# Editing a minibinder against a bacterial helix-turn-helix domain

The target was a bacterial helix-turn-helix domain protein, and the starting design was an 82-residue minibinder. All structures and binding effects described here came from computation rather than experiment.

Target sequence: MAKRLNQDTIIKLGHKIRIERQKRKMSQEKLAELAELNRNFVGMVERGETNITVKNIESIANAFEINIHELFVFII

Starting design: DPVSEADLRELARVVRFLRANSDSETARTLFRLFASLLSAVRRGRFDAEAYRRTFANMFELAEANVSEEMLRRFEEFMRRNQ

This is the structural model for those sequences.
């Protein structure tokens, strides 16, 4: 019974994930592999086209080898 | 501008609630998330504005991932511990 995230938050989170991935020169396919997610899902997340669960976020943070809260530190 | 004592106490209460109510994988993940932020704030990694924005973003996600009953218990817990 997960509620829908605010659209603005979904978009900002997706942009943050893309930035962190690009800093590491990582493909979406590689991120999906490391986070054990579907490659198409990773693309949708980065474009702000889908909701994301806290479990997905933890998996992505682990793939980037950063603390989970760091994914919520949006640019400015 | 450092994170205020009041904000730090609020975050610590959130972490305590999540620790005490970690009977699902989702709740355990949320505990790790908020505990991660608490650790960073205690180490001086945030100014007050950045902290408040980050906490708000995390809380919105938490609301979207917990049951209405869990949210009601949280709200009651926070009122009692002020």
């Amino acid at each position: 019974m997960a509620k829908r995230l605010n659209q603005d938050t979904i978009i900002k989170l997706g942009h943050k994930i893309r930035i962190e991935r690009q800093k590491r020169k990582m493909s979406q396919e590689k991120l999906a592999e490391l986070a054990e997610l579907n490659r198409n899902f990773v693309g949708m997340v980065e474009r702000g086209e889908t909701n994301i669960t806290v479990k997905n976020i933890e998996s992505i943070a682990n793939a980037f080898e950063i603390n989970i809260h760091e994914l919520f530190v949006f640019i400015i | 501008d450092p994170v205020s004592e009041a904000d730090l106490r609020e975050l610590a209460r959130v972490v305590r609630f999540l620790r005490a109510n970690s009977d699902s994988e989702t709740a355990r993940t949320l505990f790790r998330l908020f505990a991660s932020l608490l650790s960073a704030v205690r180490r001086g990694r945030f100014d007050a504005e950045a902290y408040r924005r980050t906490f708000a973003n995390m809380f919105e996600l938490a609301e979207a991932n917990v049951s209405e009953e869990m949210l009601r218990r949280f709200e009651e817990f926070m009122r009692r511990n002020q």

The binder met the target mainly through helices 2 and 3. On helix 2, E25 and R32 formed salt bridges with target K55 and E58, while L33, S36, L37 and A40 gathered around target H69. On helix 3, L61 lay against target L5, V54, I57 and F72, and N57, E60, A64 and N65 hydrogen-bonded to the target backbone.

Each step edited the incumbent, the best design so far, and was compared with it. Residues belong to the binder unless marked as the target's.

## Step 1: L30I+R32A+F46L+M58L

Bottom line on L30I+R32A+F46L+M58L: much poorer predicted binding. I30 still touched target V54, but alanine could not keep R32's salt bridge to target E58. In the loop, L46 lost the phenylalanine's packing on target H69 and V73, and L58 on helix 3 kept target F72 but let go of H69. The lost charge pair and thinner packing were both plausible causes, and the starting design stayed.

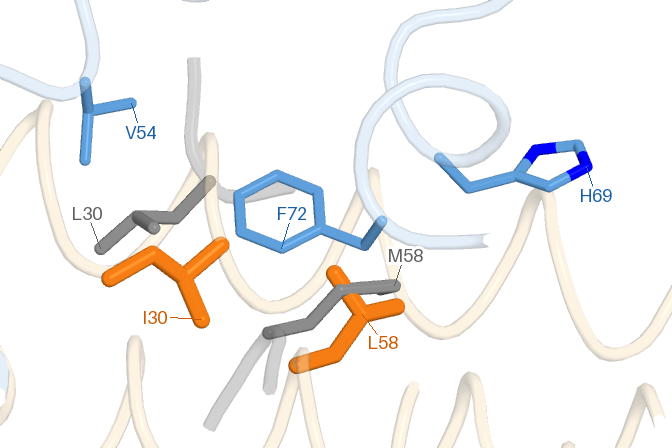
M58L and L30I near target V54, H69 and F72, with old side chains gray, new ones orange and target residues blue. The close-ups each come from a single predicted structure, whose polar contacts are dashed; the discussion ignores those that don't recur across predictions.

## Step 2: E60V+N65L

Our model estimated that E60V+N65L sharply diminished binding. E60 had hydrogen-bonded to target T9 and the backbone of target N6, and N65 to the backbone of target V54. Valine and leucine side chains cannot form such bonds, and they merely rested against target N6 and V54. A64 also came away from target K3. Helix 3 seemed to depend on polar anchors here, and neither edit was kept.

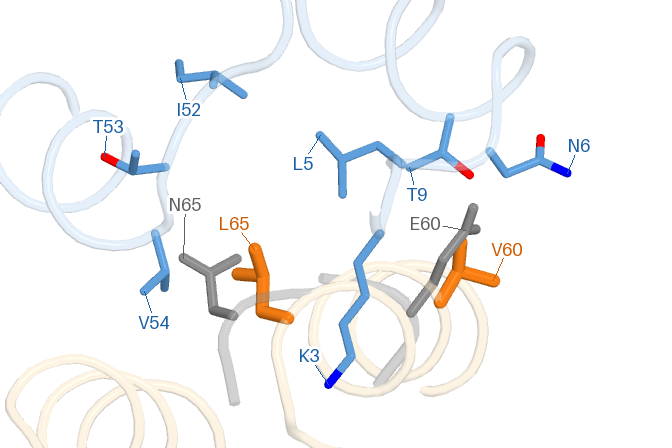
E60V and N65L near target K3, L5, N6, T9 and V54.

## Step 3: L30Y+R32H+L37M+E68D

For the L30Y+R32H+L37M+E68D variant, the modelled interface bound far worse. Y30 and M37 preserved the packing on target V54 and H69, and D68 on helix 4 only grazed target K3. The clearest change was at H32, shorter than arginine and mostly uncharged, which lost the salt bridge to target E58. T29's hydrogen bond to the same glutamate went too. Blame could not be assigned to one edit, and the variant was dropped.

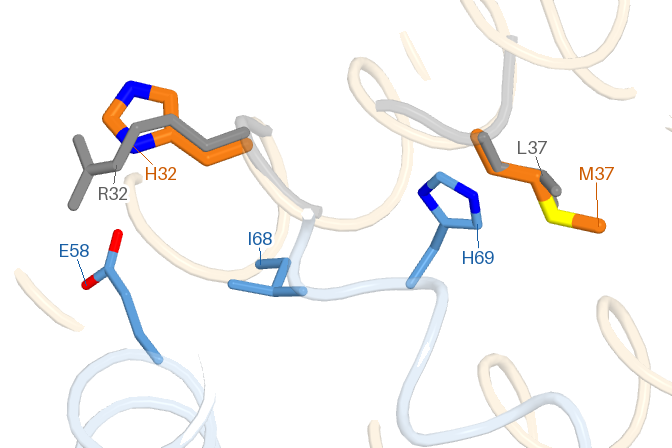
R32H and L37M beside target E58, I68 and H69.

## Step 4: R32H+A64M

Here was my read on R32H+A64M: probably a large loss in predicted affinity. H32 again failed to pair with target E58. M64 reached target L5 but gave up the alanine's backbone-to-backbone hydrogen bond with target K3, perhaps because a bulky side chain held the two main chains apart. The incumbent stood.

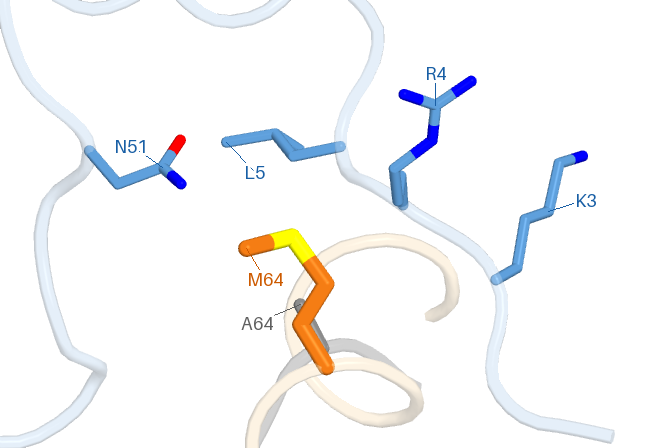
A64M among target K3, R4, L5 and N51.

## Step 5: S36H+A40Q

Bottom line on S36H+A40Q: predicted binding was far poorer. The variant could not be placed reliably on the target, so its contacts were unknown. Small S36 and A40 had both sat against target H69, with the serine hydrogen-bonded to it. Enlarging both may have crowded that histidine. The edits were discarded.

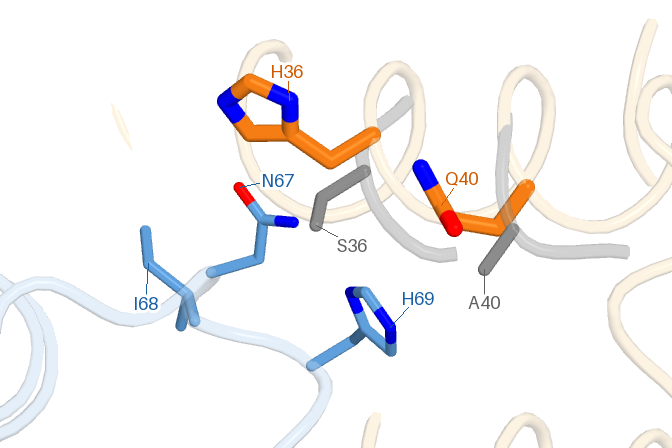
S36H and A40Q near target N67, I68 and H69.

## Step 6: E25Y+L33V+E60L+A64Y

Our model estimated that E25Y+L33V+E60L+A64Y greatly weakened binding. Y25 traded the salt bridge to target K55 for a hydrogen bond to target E58. The shorter V33 reached target I68 but no longer H69 or F72, and L60 lost the glutamate's hydrogen bonds. Y64 lay against target R4, L5 and N51 without the backbone bond to K3. The new aromatic contacts apparently could not repay these losses, and nothing was carried forward.

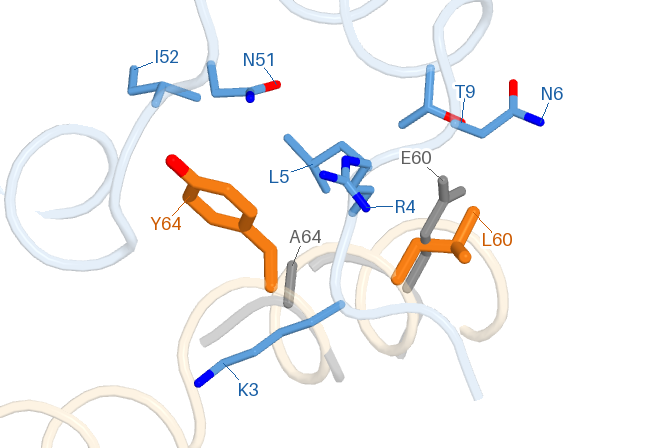
A64Y and E60L near target K3, R4, L5, N6, T9 and N51.

## Step 7: A50L+N57H

For the A50L+N57H variant, the interface was predicted to bind better. Both edits lay on helix 3. A50 had made no lasting contact, whereas the longer leucine reached target V73, a good hydrophobic match. H57 exchanged the asparagine's bond to the backbone of target F72 for one to target T9, and stayed against target F74. Either change could have supplied the gain, and the pair became the incumbent.

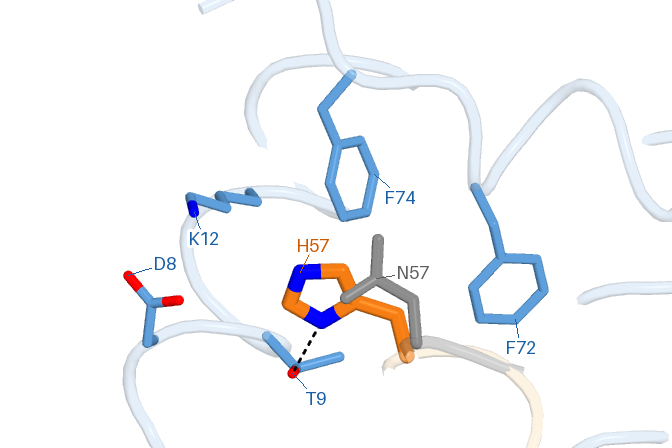
N57H near target T9, F72 and F74.

## Step 8: T29I+A48S+H57R+L61M

My read on T29I+A48S+H57R+L61M: probably a gain in computed affinity. I29 gave up the threonine's hydrogen bond to target E58 but spread across target V54, K55 and E58. Flexible M61 kept all of the leucine's partners and added target T53. R57 left target T9 and restored the bond to the backbone of target F72, while S48 stayed off the interface. Broader packing around target V54 was a reasonable explanation, though no edit was isolated. All four entered the incumbent.

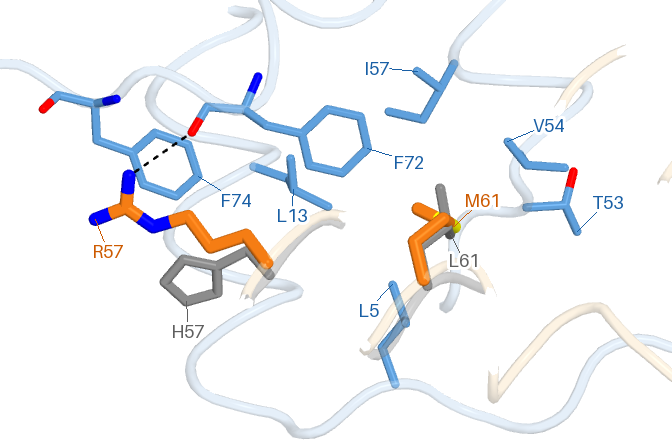
L61M and H57R near target L5, T53, V54, I57, F72 and F74.

## Step 9: Y51F+M58A

Bottom line on Y51F+M58A: predicted binding was essentially unaffected. Position 51 had no stable contact either way. A58 lost the methionine's packing on target H69 and only brushed F72, while S36 picked up target N67. The long side chain at 58 therefore looked dispensable in this setting. The incumbent was retained.

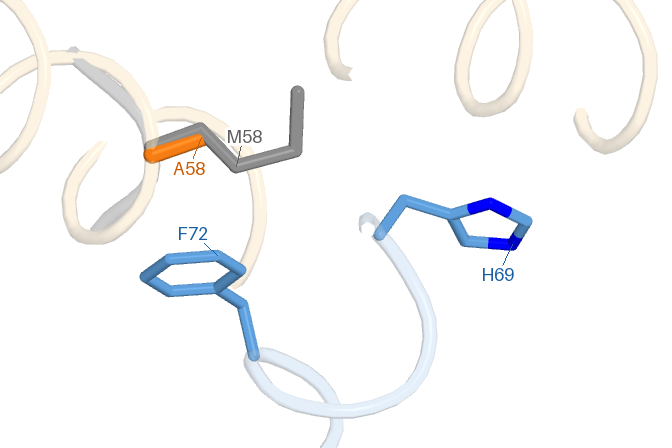
M58A beside target H69 and F72.

## Step 10: E25Q+L37K+M58Q+E60Q

Our model estimated that E25Q+L37K+M58Q+E60Q severely diminished binding, and it found no trustworthy bound arrangement. The edits removed the charges that had faced target K55 and the N6–T9 stretch. They also put lysine and glutamine where hydrophobic side chains had covered target H69. Burying polar groups is costly, but without a structure that remained a guess. The variant was set aside.

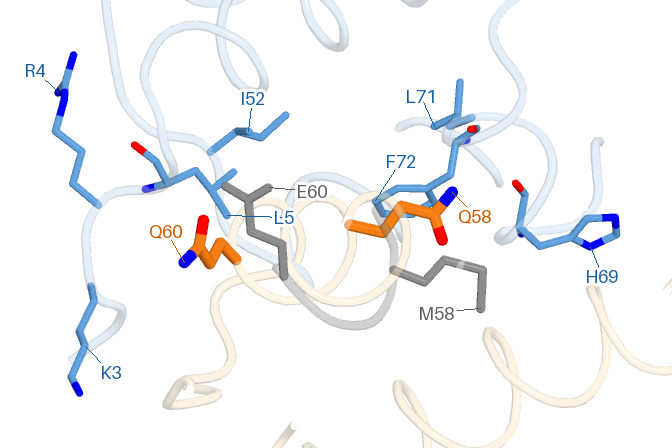
E60Q and M58Q laid onto the incumbent's pose, near target K3, L5, H69 and F72.

## Step 11: S36E+R57K+E60N+E68R

For the S36E+R57K+E60N+E68R variant, the computed interface bound much worse. E36 gained hydrogen bonds to the backbone of target I68 and H69, and R68 just skimmed target K3. However, K57 lost the bond to the backbone of target F72. The shorter N60 kept the backbone bond to target N6 but lost target T9 and its packing. The losses on helix 3 may have outweighed the gains on helix 2, and the incumbent stayed.

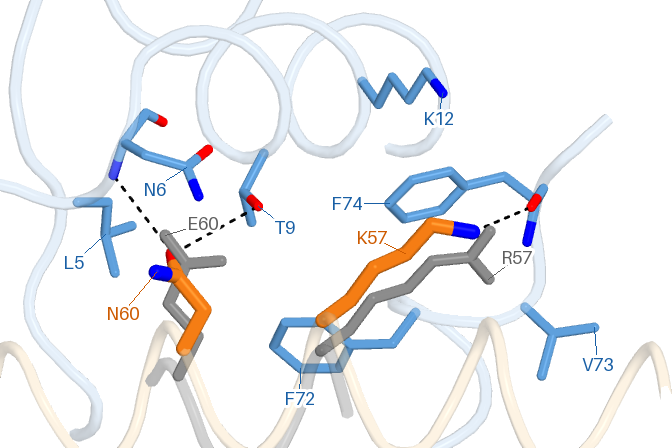
R57K and E60N near target L5, N6, T9, F72 and F74.

## Step 12: R32H+A40D

My read on R32H+A40D: probably a steep drop in predicted affinity. No dependable placement emerged. The edits took away the arginine paired with target E58 and put a carboxylate where alanine had lightly touched target H69. Every variant lacking R32 had fared badly, though always with other edits present. This one was dropped too.

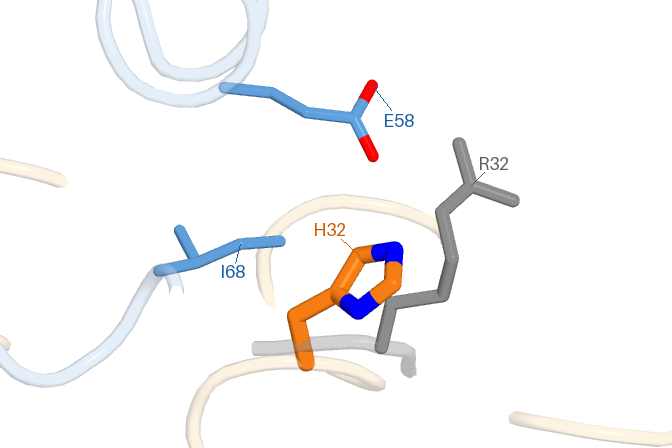
R32H laid onto the incumbent's pose, beside target E58 and I68.

## Step 13: E25D+F46H

Bottom line on E25D+F46H: no real change in predicted binding. The shorter D25 lost contact with target K55, salt bridge included. H46 kept a ring against target V73 and hydrogen-bonded to target H69. Either the salt bridge mattered little or the new bond offset its loss. Neither edit was adopted.

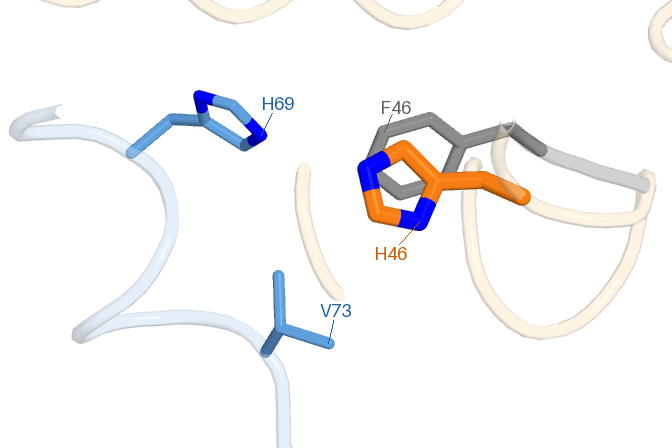
F46H beside target H69 and V73.

## Step 14: L50R+R57N

Our model estimated that L50R+R57N left binding about the same. R50 still lay against target V73, presumably through the aliphatic part of its side chain. N57 matched the arginine's bond to the backbone of target F72 and its packing on F72 and F74. Reach at 50 and hydrogen bonding at 57 seemed to count for more than charge. The incumbent remained.

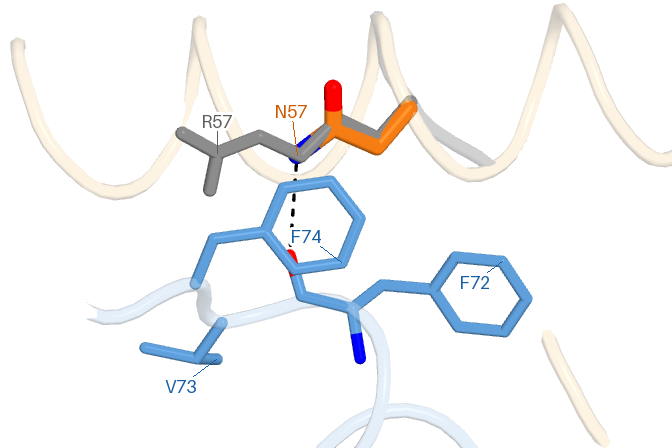
R57N near target F72, V73 and F74.

## Step 15: I29M+N65I

For the I29M+N65I variant, the interface was expected to bind far worse. M29 held target V54 and K55 but lost E58, and nearby E25 lost its salt bridge. I65, like the leucine in step 2, touched target V54 without bonding to its backbone. That shared loss pointed to the asparagine's amide, although position 65 was never edited alone. The pair was discarded.

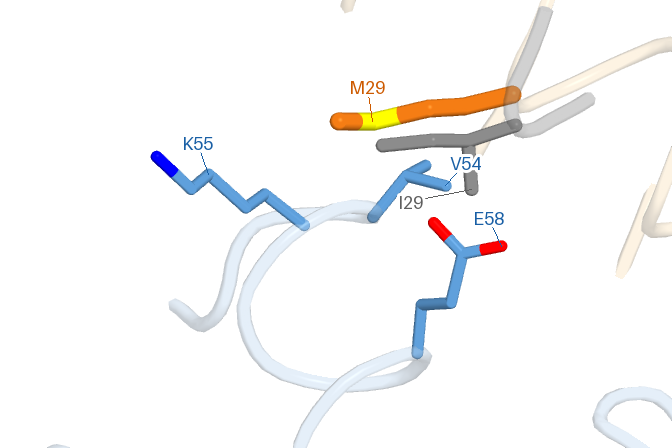
I29M against target V54, K55 and E58.

## Step 16: R57N+M70T

My read on R57N+M70T: probably no real difference in predicted affinity. N57 again reproduced the arginine's contacts with target F72 and F74, and position 70 on helix 4 stayed clear of the target. This suggested that the gain in step 8 owed little to arginine specifically. The incumbent was kept.

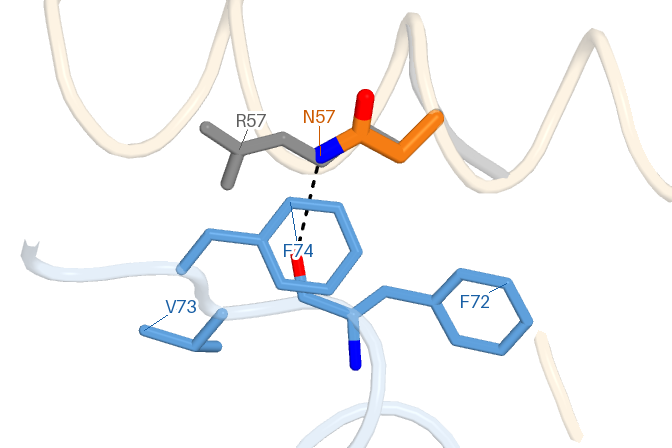
R57N beside target F72, V73 and F74.

## The final design

The best design came from step 8. It differed from the start by T29I+A48S+A50L+N57R+L61M and was predicted to bind better, with a confidently modelled interface.

Final sequence: DPVSEADLRELARVVRFLRANSDSETARILFRLFASLLSAVRRGRFDSELYRRTFARMFEMAEANVSEEMLRRFEEFMRRNQ

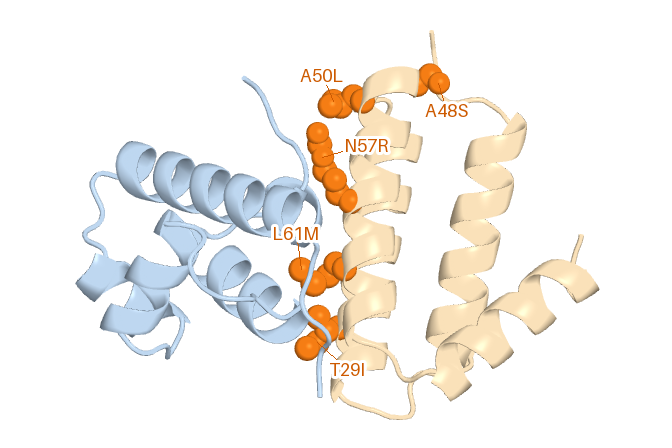
The final complex, with the target pale blue, the binder pale orange and side chains that differ from the start as orange spheres.

## What this target wants

The predictions favored hydrophobic cover over the target surface formed by L5, V54, I57, I68, F72 and V73. I29, L33 and M61 provided much of it, with a side chain at 50 long enough to reach target V73. Around target H69 they favored small residues at 36 and 40, a hydrophobic one at 37 and a ring at 46.

They also favored specific polar anchors: R32 for target E58, E60 for target N6 and T9, and N65 for the backbone of target V54. Position 64 did best as alanine, with its main chain bonded to target K3. Position 57 suited a side chain able to hydrogen-bond to target T9 or the F72 backbone, while E25 and M58 appeared less essential.

Since edits always came in groups, each assignment remained an inference. The predictions argued most consistently against replacing R32 or E60, making position 65 hydrophobic, and adding bulk at 36, 40 or 64.